Side-chain recognition between a minibinder and an archaeal HDIG domain

The target is an HDIG domain-containing protein from a Candidatus Helarchaeota archaeon. Its site is a patch of helices and loops where basic side chains lie alongside aromatic and aliphatic ones. The binder is a helical miniprotein of 82 residues. All structures and binding outcomes described here are computed, and none comes from an experiment.

Target sequence: MKKAEALTLLEELGLPEHIIQHSIAVSEKAMEIAKQIQAAGHPIDLETVEIGALLHDIGRIKERGIPHAAAGGRILREHGLPEVIARIAETHSLNAFHPGSIEEKIVCYADKIIKGTQEMSVDDRFDIWMRRYGKSQLLISAKANVLKIEKELSELLTDG

Starting binder sequence: MSRRERRRVRRLFRRALARFARRQGGEVDEEHFRFLARRLRGDPALQAKLAAMMRAGASDSELADEVQAFLIEQDIEYLQLQ

The predicted pose of the binder on its target:
């Protein structure tokens, strides 16, 4: 699938414009990271990163209150997208945060450091949530997982 | 779920919503709270997980933590849709 086809799919399915813009911002950041890691000598499937990031929030076309990560995985499989892309969408929620592949980790990380279309640190992103909800075990565990991924990606950039 | 388990779950939901309301104060309007309550009471996966946790001997504290995690995720999704 090409970038233009992915954007057309989101528009045809009625994804809200601010979610499309968020997905574009996440894709741009994920591709920046992926290209740096690839330049450092690590194999990266750039198409999977780009398309997976663009489509990661597709589950937000469902009625409010449905977990969008799981819905996204189902929608992508129903539209014939590769399993690797459907898995990116279904593994990015805080409660089900379990990316496995390097491409999944890149997209999930990029998603956590982009609020709307604005980049911020992992610490700042989770401070926003923790001020609203307190230091819940969900947020503590999710932050630790994202920081672990950040360290893993940073180490790939220096191992080249 | 048994009638006893459903009653326990209803108490957990009531307490979780009350705690959430106290923490959020005036930042959550009536439509917002109705959304959270609807999601909490109407999610089959959450109910199945709580039932499994109760059958495995989970404490009220462990069950309350699970409900709180669900509410946080639903609130984050609600705010993102705005």
């Amino acid at each position: 699938m090409k970038k233009a086809e992915a954007l057309t799919l989101l528009e045809e399915l009625g994804l809200p414009e601010h979610i499309i813009q968020h997905s574009i911002a996440v894709s741009e950041k994920a591709m920046e990271i992926a290209k740096q890691i690839q330049a450092a000598g690590h194999p990266i499937d750039l198409e999977t990163v780009e398309i997976g990031a663009l489509l990661h929030d597709i589950g937000r076309i469902k009625e409010r209150g449905i977990p969008h990560a799981a819905a996204g995985g189902r929608i992508l499989r129903e539209h014939g997208l590769p399993e690797v892309i459907a898995r990116i969408a279904e593994t990015h929620s805080l409660n089900a945060f379990h990316p496995g592949s390097i491409e999944e980790k890149i997209v999930c990380y990029a998603d956590k450091i982009i609020k709307g279309t604005q980049e911020m640190s992992v610490d700042d992103r989770f401070d926003i949530w923790m001020r609203r909800y307190g230091k819940s075990q969900l947020l503590i565990s999710a932050k630790a997982n994202v920081l672990k991924i950040e360290k893993e990606l940073s180490e790939l950039l220096t191992d080249g | 779920m048994s009638r006893r388990e459903r009653r326990r779950v209803r108490r957990l939901f009531r307490r979780a919503l009350a705690r959430f309301a106290r923490r959020q104060g005036g930042e959550v309007d009536e439509e917002h709270f109705r959304f959270l309550a609807r999601r909490l009471r109407g999610d089959p996966a959450l109910q199945a997980k709580l039932a499994a946790m109760m059958r495995a001997g989970a404490s009220d504290s462990e069950l309350a933590d699970e409900v709180q995690a669900f509410l946080i995720e639903q609130d984050i999704e609600y705010l993102q849709l705005q």

At the start, the binder's first and fourth helices meet target Arg132 and Tyr133. The fourth also runs past target Leu138, Trp129, Asn95, His68, Arg60 and His18. Each design is made from, and compared with, the baseline: the best sequence so far. Substitutions always refer to the binder.

Design 1. With Gln80→Ala and Leu81→Met, at the end of the fourth helix, computed binding goes up. Ala80 gives up the glutamine's contacts with target Arg60 but keeps a backbone hydrogen bond to target His18. Where leucine only grazed the surface, the longer Met81 rests on target Pro16 and Arg60. Binder Glu77 gains a salt bridge to Arg60, while binder Glu73 loses its hydrogen bond to the target's Leu94 backbone. Better packing around Arg60 is a plausible cause, and both substitutions enter the baseline.

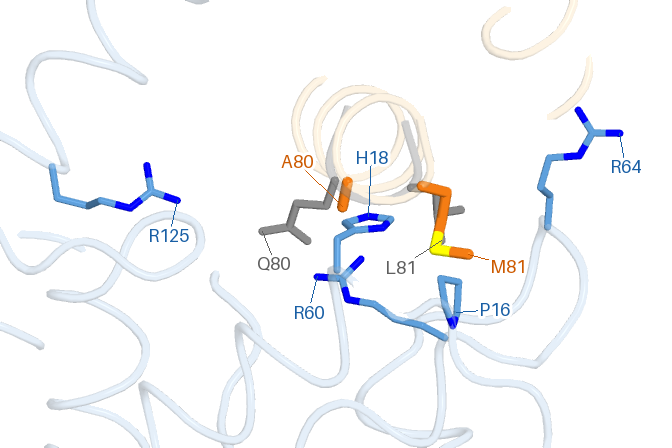
Gln80→Ala and Leu81→Met near target Pro16, His18 and Arg60, with old side chains gray, new ones orange and target residues blue. Each close-up shows one of several predicted models, with close polar atoms joined by dashes; the text counts only contacts that most of the models share.

Design 2. Glu73→Val and Glu77→Asn, a turn apart on the fourth helix, send computed binding up. Val73 still lies against target Asn95, without glutamate's hydrogen bond to its backbone. Asn77 exchanges the salt bridge to target Arg60 for a neutral hydrogen bond and retains one to target His68. The gain may reflect a lower cost of removing water from uncharged side chains. The pair is carried forward.

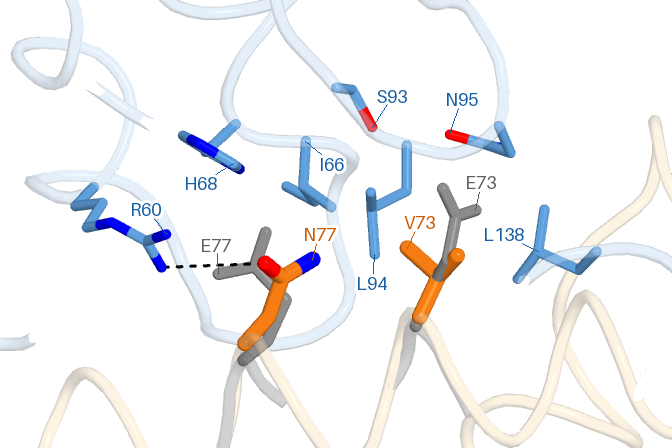
Glu73→Val and Glu77→Asn beside target Arg60, His68 and Asn95.

Design 3. Arg39→Phe and Asn77→Asp make computed binding go down. On the second helix, Phe39 still touches target Gly65 but cannot donate arginine's hydrogen bond to its backbone. Asp77 restores a salt bridge to target Arg60 and still bonds to His68. Either the lost bond or the returning charge could be responsible, and the baseline stands.

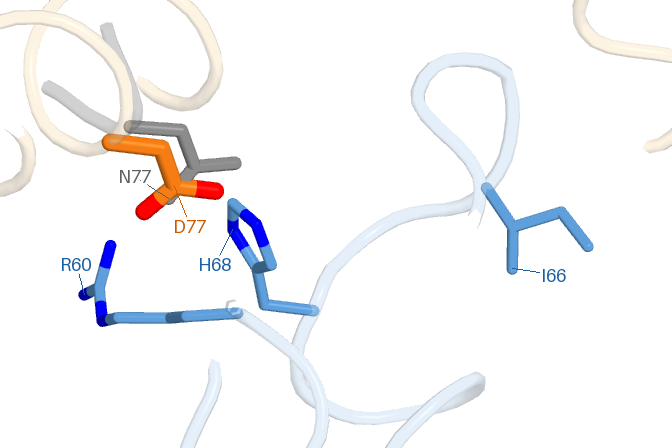
Asn77→Asp with target Arg60, Ile66 and His68.

Design 4. After Phe20→Thr and Gln74→Glu, computed binding is about level. On the first helix, Thr20 touches target Arg132 as well as Tyr133, the phenylalanine's partner. Position 74 has no lasting contact in either form. Binder Arg23 and Gln24 lose hydrogen bonds to the target backbone, while binder Gln68 gains one at Tyr133 and Ile72 reaches target Leu139. These shifts may cancel, and neither substitution is kept.

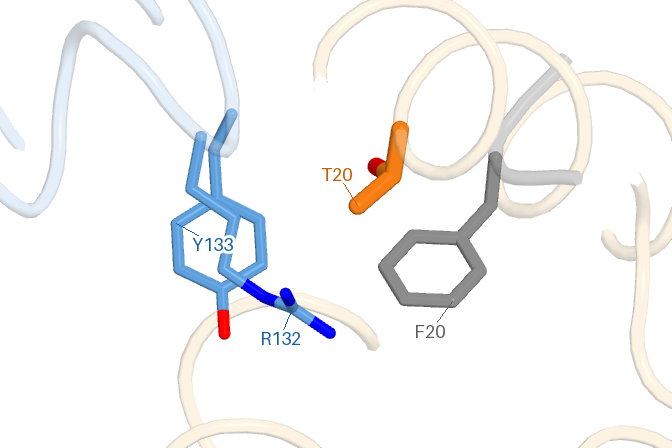
Phe20→Thr next to target Arg132 and Tyr133.

Design 5. Gln24→Leu, Asp43→Ser, Val73→Glu and Asp75→His drive computed binding sharply down. The model finds no reliable placement for the binder. In the baseline, Gln24 hydrogen-bonds to target Arg132, and Asp75 pairs with that arginine's charge while bonding to target Tyr133. Leucine and histidine are poor replacements for this chemistry, a likelier explanation than the change at loop residue 43, which had no stable contact, or the return of the original glutamate beside target Asn95. The baseline is retained.

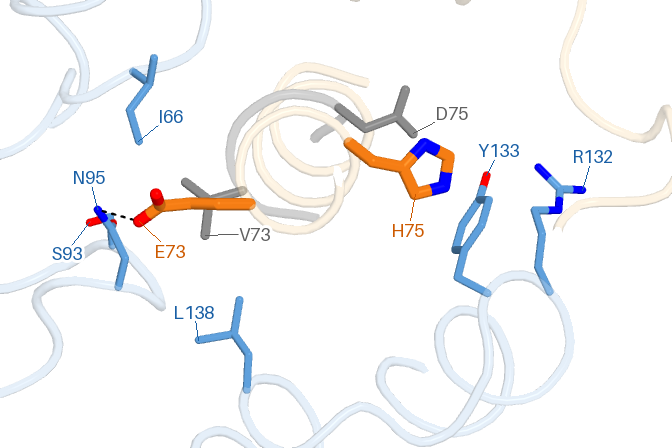
Val73→Glu and Asp75→His with target Asn95, Arg132 and Tyr133.

Design 6. Computed binding goes down steeply with Ala69→Glu and Ile72→Thr. These fourth-helix positions still meet target Leu138, and Glu69 adds a hydrogen bond to its backbone, while Thr72 remains on target Tyr133. Elsewhere, binder Arg23 loses its bond to target Arg131, and Asn77 its bond to His68. A charge and a hydroxyl probably suit this hydrophobic patch less well than alanine and isoleucine, which stay in the baseline.

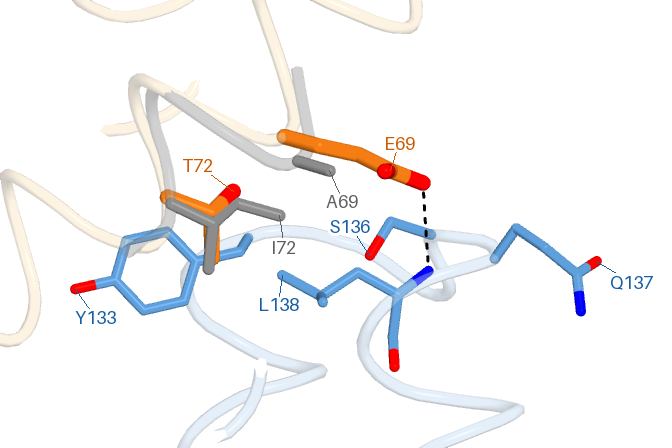
Ala69→Glu and Ile72→Thr against target Tyr133 and Leu138.

Design 7. His32→Tyr with Asp75→Asn brings computed binding far down. No dependable complex emerges. His32, on the second helix, only skimmed target Arg132, whereas Asp75 formed a salt bridge with it. Asparagine preserves aspartate's size but not its charge, which suggests that the charge matters, although crowding by tyrosine cannot be excluded. Neither is adopted.

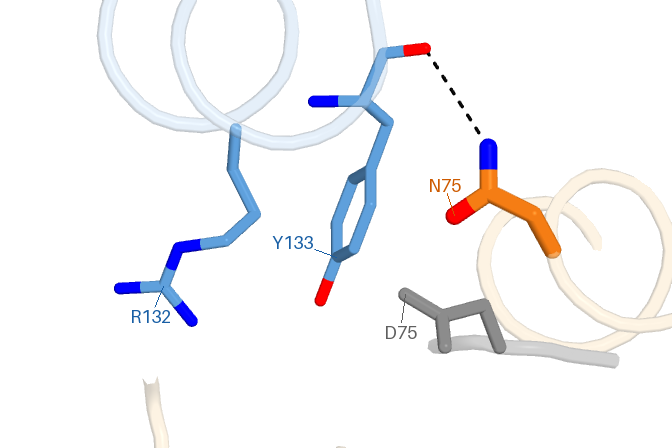
Asp75→Asn beside target Arg132 and Tyr133.

Design 8. For Ala69→Arg and Asp75→Ala, computed binding goes down by a wide margin. The binder's position becomes uncertain. Alanine has no carboxylate to offer target Arg132 or Tyr133, and arginine puts a long, charged chain where a methyl group met target Leu138. Either could disrupt the interface, and the baseline remains.

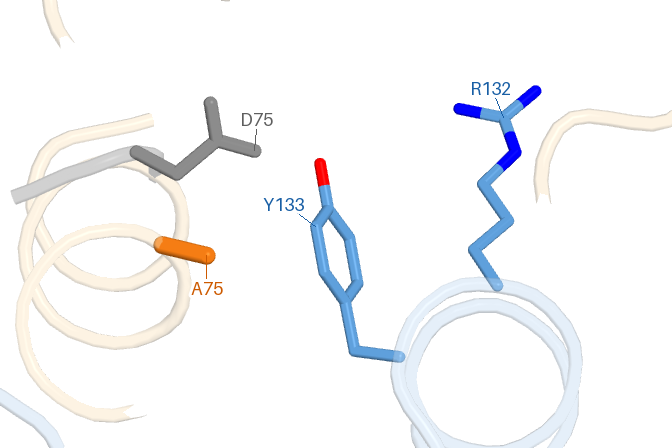
Asp75→Ala near target Arg132 and Tyr133.

Design 9. Glu31→Ser, Leu46→Glu, Asp65→Glu and Gln68→Trp together take computed binding up. Positions 31 and 46, on the second and third helices, make no persistent target contact before or after. On the fourth, Glu65 reaches target Gln137, touching it and hydrogen-bonding to its backbone, as the shorter aspartate did not. Trp68 lies against target Tyr133 and bonds to its backbone, where glutamine made only glancing contact. Binder Ile72 also gains target Leu139. The extended interface probably explains the rise, and all four substitutions join the baseline.

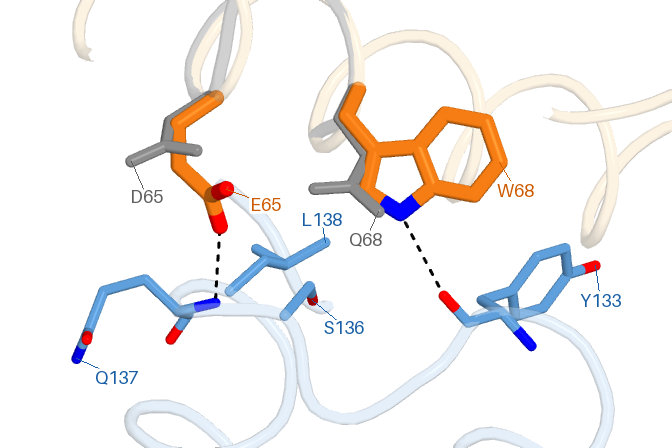
Asp65→Glu and Gln68→Trp alongside target Tyr133, Ser136 and Gln137.

Design 10. Gln24→Thr and Ile76→Phe push computed binding a long way down. The short Thr24 scarcely reaches target Arg132, and glutamine's hydrogen bonds disappear. On the fourth helix, Phe76 keeps isoleucine's contacts with target Trp129 and Tyr133 and adds Leu94. The extra contact either fails to offset the lost bonds or comes with a poorer fit. The baseline is unchanged.

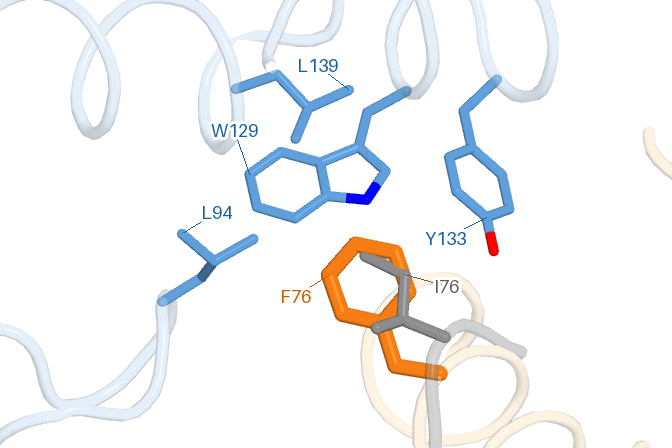
Ile76→Phe among target Leu94, Trp129 and Tyr133.

Design 11. With Phe20→Tyr and Glu65→Asn, computed binding goes down heavily. The model cannot settle on a bound arrangement. Asparagine may be too short to reach target Gln137, and Phe20 now only brushes target Arg132 and Tyr133. Since earlier baselines docked without the Gln137 contact, these interactions do not account for so large a loss. Both substitutions are dropped.

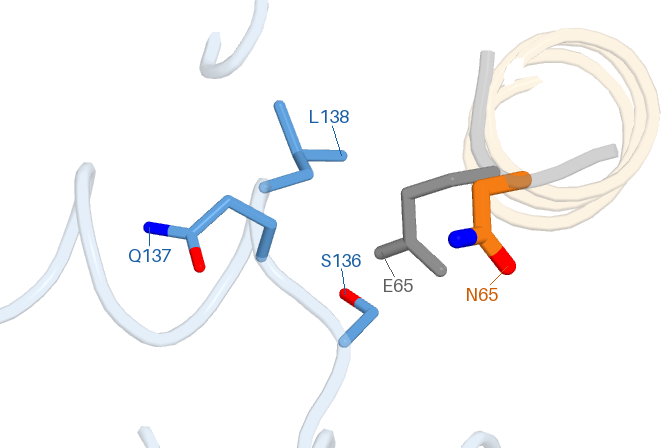
Glu65→Asn, laid onto the baseline's pose, with target Ser136, Gln137 and Leu138.

Design 12. The combination of Arg39→Glu and Ile72→Met sends computed binding far down. Glu39 leaves target Gly65 for a salt bridge with target Arg64. Met72 touches the same target residues as isoleucine, namely Tyr133, Leu138 and Leu139, but binder Gln24 loses its packing and backbone bond at target Arg132. A flexible chain in place of a branched one may loosen the fit, or the new ion pair may shift the binder. The baseline holds.

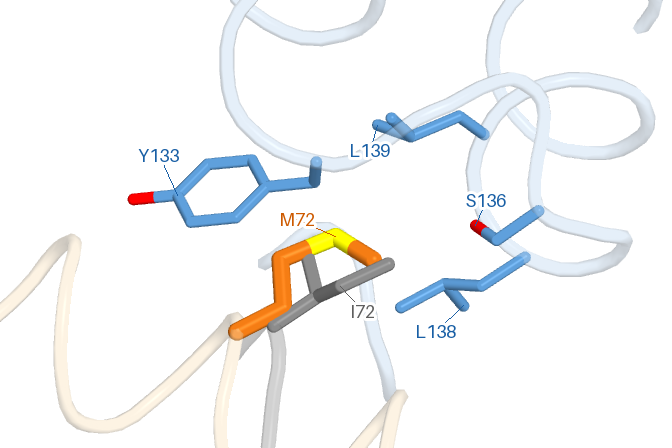
Ile72→Met against target Tyr133, Leu138 and Leu139.

Design 13. Computed binding goes down severely on making Gln24→Tyr, Asp75→Val, Ala80→Arg and Gln82→Thr. No credible docking results. The first two remove the glutamine and aspartate that hold target Arg132, while Arg80 brings positive charge toward target Arg60. Terminal Gln82 had only a faint contact with target His18, so it is a less likely cause. None is carried forward.

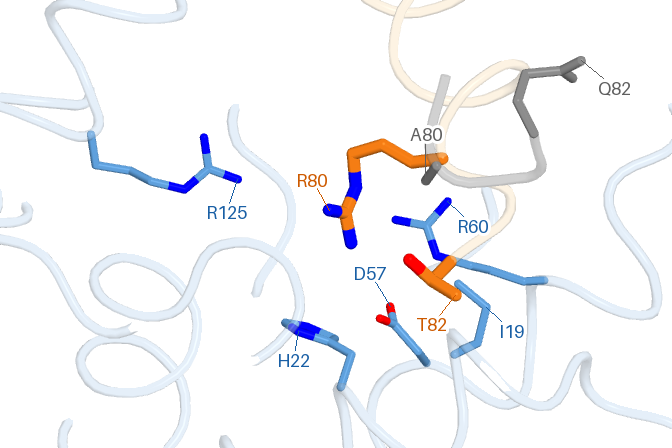
Ala80→Arg and Gln82→Thr, laid onto the baseline's pose, near target Ile19, His22 and Arg60.

Design 14. Glu65→Trp, Trp68→Leu, Ile72→Tyr and Asp75→Ser, all along the fourth helix, take computed binding steeply down. The complex is too uncertain to assign contacts. Leucine lacks the ring NH with which tryptophan can bond to target Tyr133, serine cannot form a salt bridge with Arg132, and the new aromatics may crowd target Gln137 and Leu138. The effects cannot be separated, and the baseline is kept.

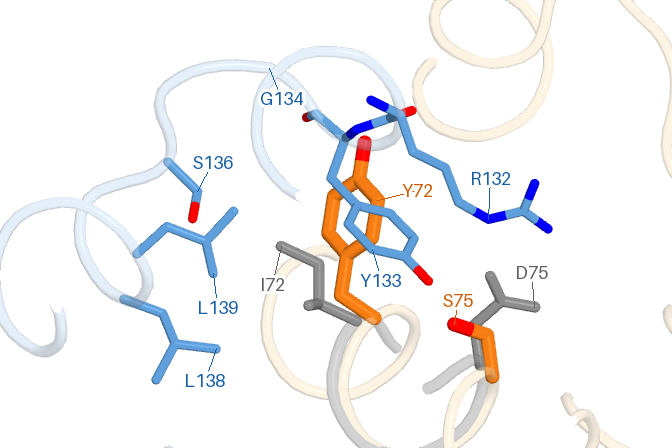
Ile72→Tyr and Asp75→Ser, laid onto the baseline's pose, with target Arg132, Tyr133 and Leu138.

Design 15. Under Gln24→Lys and Ile76→Lys, computed binding goes down greatly. The binder again lacks a trustworthy placement. One lysine replaces a hydrogen-bond partner of target Arg132 with a like charge, and the other puts a charge where isoleucine met the rings of target Trp129 and Tyr133. Repulsion and charge burial are both plausible penalties, and the baseline stays.

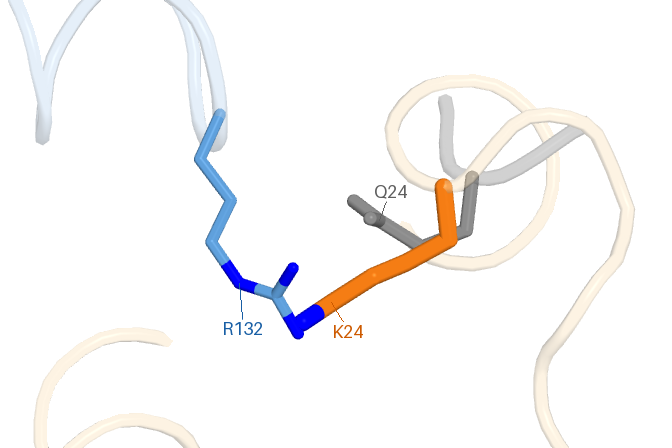
Gln24→Lys, laid onto the baseline's pose, beside target Arg132.

Design 16. Phe20→Tyr, Arg23→His, His32→Arg and Leu79→Ile move computed binding down. His23 still rests on target Tyr133 but loses arginine's hydrogen bonds to the backbone of target Arg131 and Arg132. Arg32 sets a positive charge close to Arg132. Tyr20 remains marginal, and Ile79 lies on Arg132 as leucine did. Binder Gln24 and Ile72 also lose some packing. The missing bonds and the repulsion are the likeliest causes, and the baseline is left as it is.

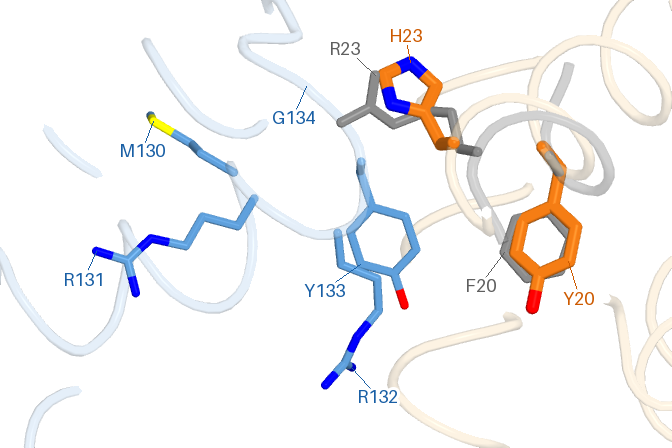
Phe20→Tyr and Arg23→His with target Arg131, Arg132 and Tyr133.

Design 17. With Gln24→Asn, Asp43→Glu, Ala80→Leu and Met81→Gln, computed binding goes down. Asn24 keeps its packing and backbone bond at target Arg132 but loses the bond to that side chain. Position 43 stays at the fringe of target Gly65. Leu80 adds contact with target Arg60, whereas Gln81 abandons methionine's hold on target Pro16 and Arg60. The losses appear to outweigh the gain, and the substitutions are discarded.

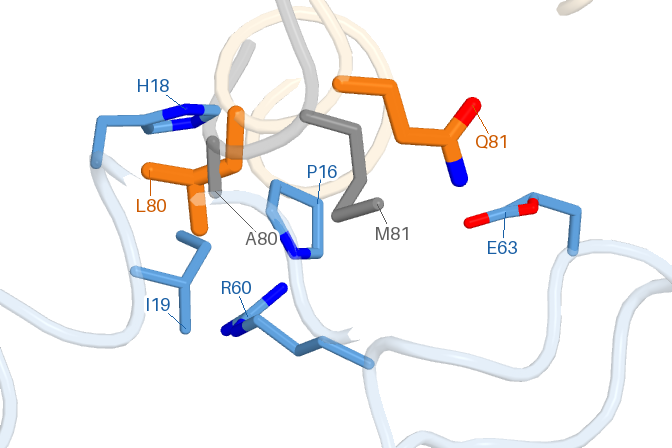
Ala80→Leu and Met81→Gln near target Pro16, His18 and Arg60.

The best design overall is design 9, whose predicted binding is far above the starting binder's and whose interface is modelled with confidence. It carries Glu31→Ser, Leu46→Glu, Asp65→Glu, Gln68→Trp, Glu73→Val, Glu77→Asn, Gln80→Ala and Leu81→Met.

Final binder sequence: MSRRERRRVRRLFRRALARFARRQGGEVDESHFRFLARRLRGDPAEQAKLAAMMRAGASDSELAEEVWAFLIVQDINYLAMQ

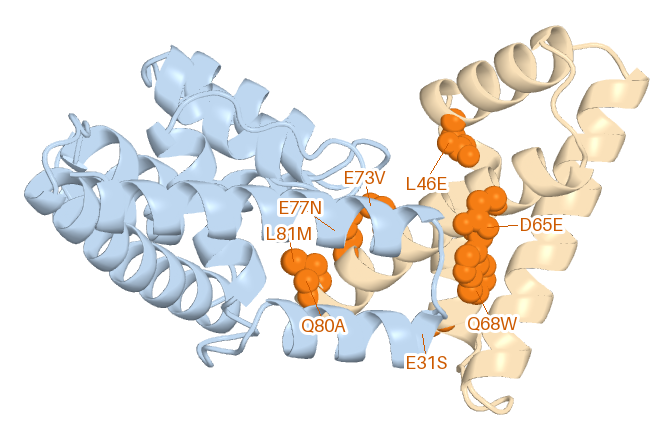
The whole final complex, with the target pale blue, the binder pale orange and side chains that differ from the start as orange spheres.

Because substitutions come in groups, the preference at any one position is an inference. The predictions favor a binder that surrounds target Arg132 and Tyr133, with a carboxylate at 75, a full-length glutamine at 24, an arginine at 23 to bond to the target backbone, and Leu79 alongside. Every design that replaces Asp75 loses its reliable placement.

Next to this polar center, the predictions favor compact hydrophobic side chains: Ala69 on target Leu138, Ile72 on Tyr133, Leu138 and Leu139, and Ile76 on Trp129 and Tyr133. Longer side chains suit the edges, with Glu65 reaching target Gln137, Trp68 on Tyr133, Met81 on Pro16 and Arg60, and Arg39 on Gly65. Uncharged Val73 and Asn77 are preferred as a pair, although Asn77 is not among the final model's steady contacts.

The predictions argue against new positive charge near target Arg132, polar or charged groups on the hydrophobic patch, and bulkier replacements for the isoleucines. An added salt bridge at the rim, whether to target Arg60 or Arg64, is no guarantee of better computed binding.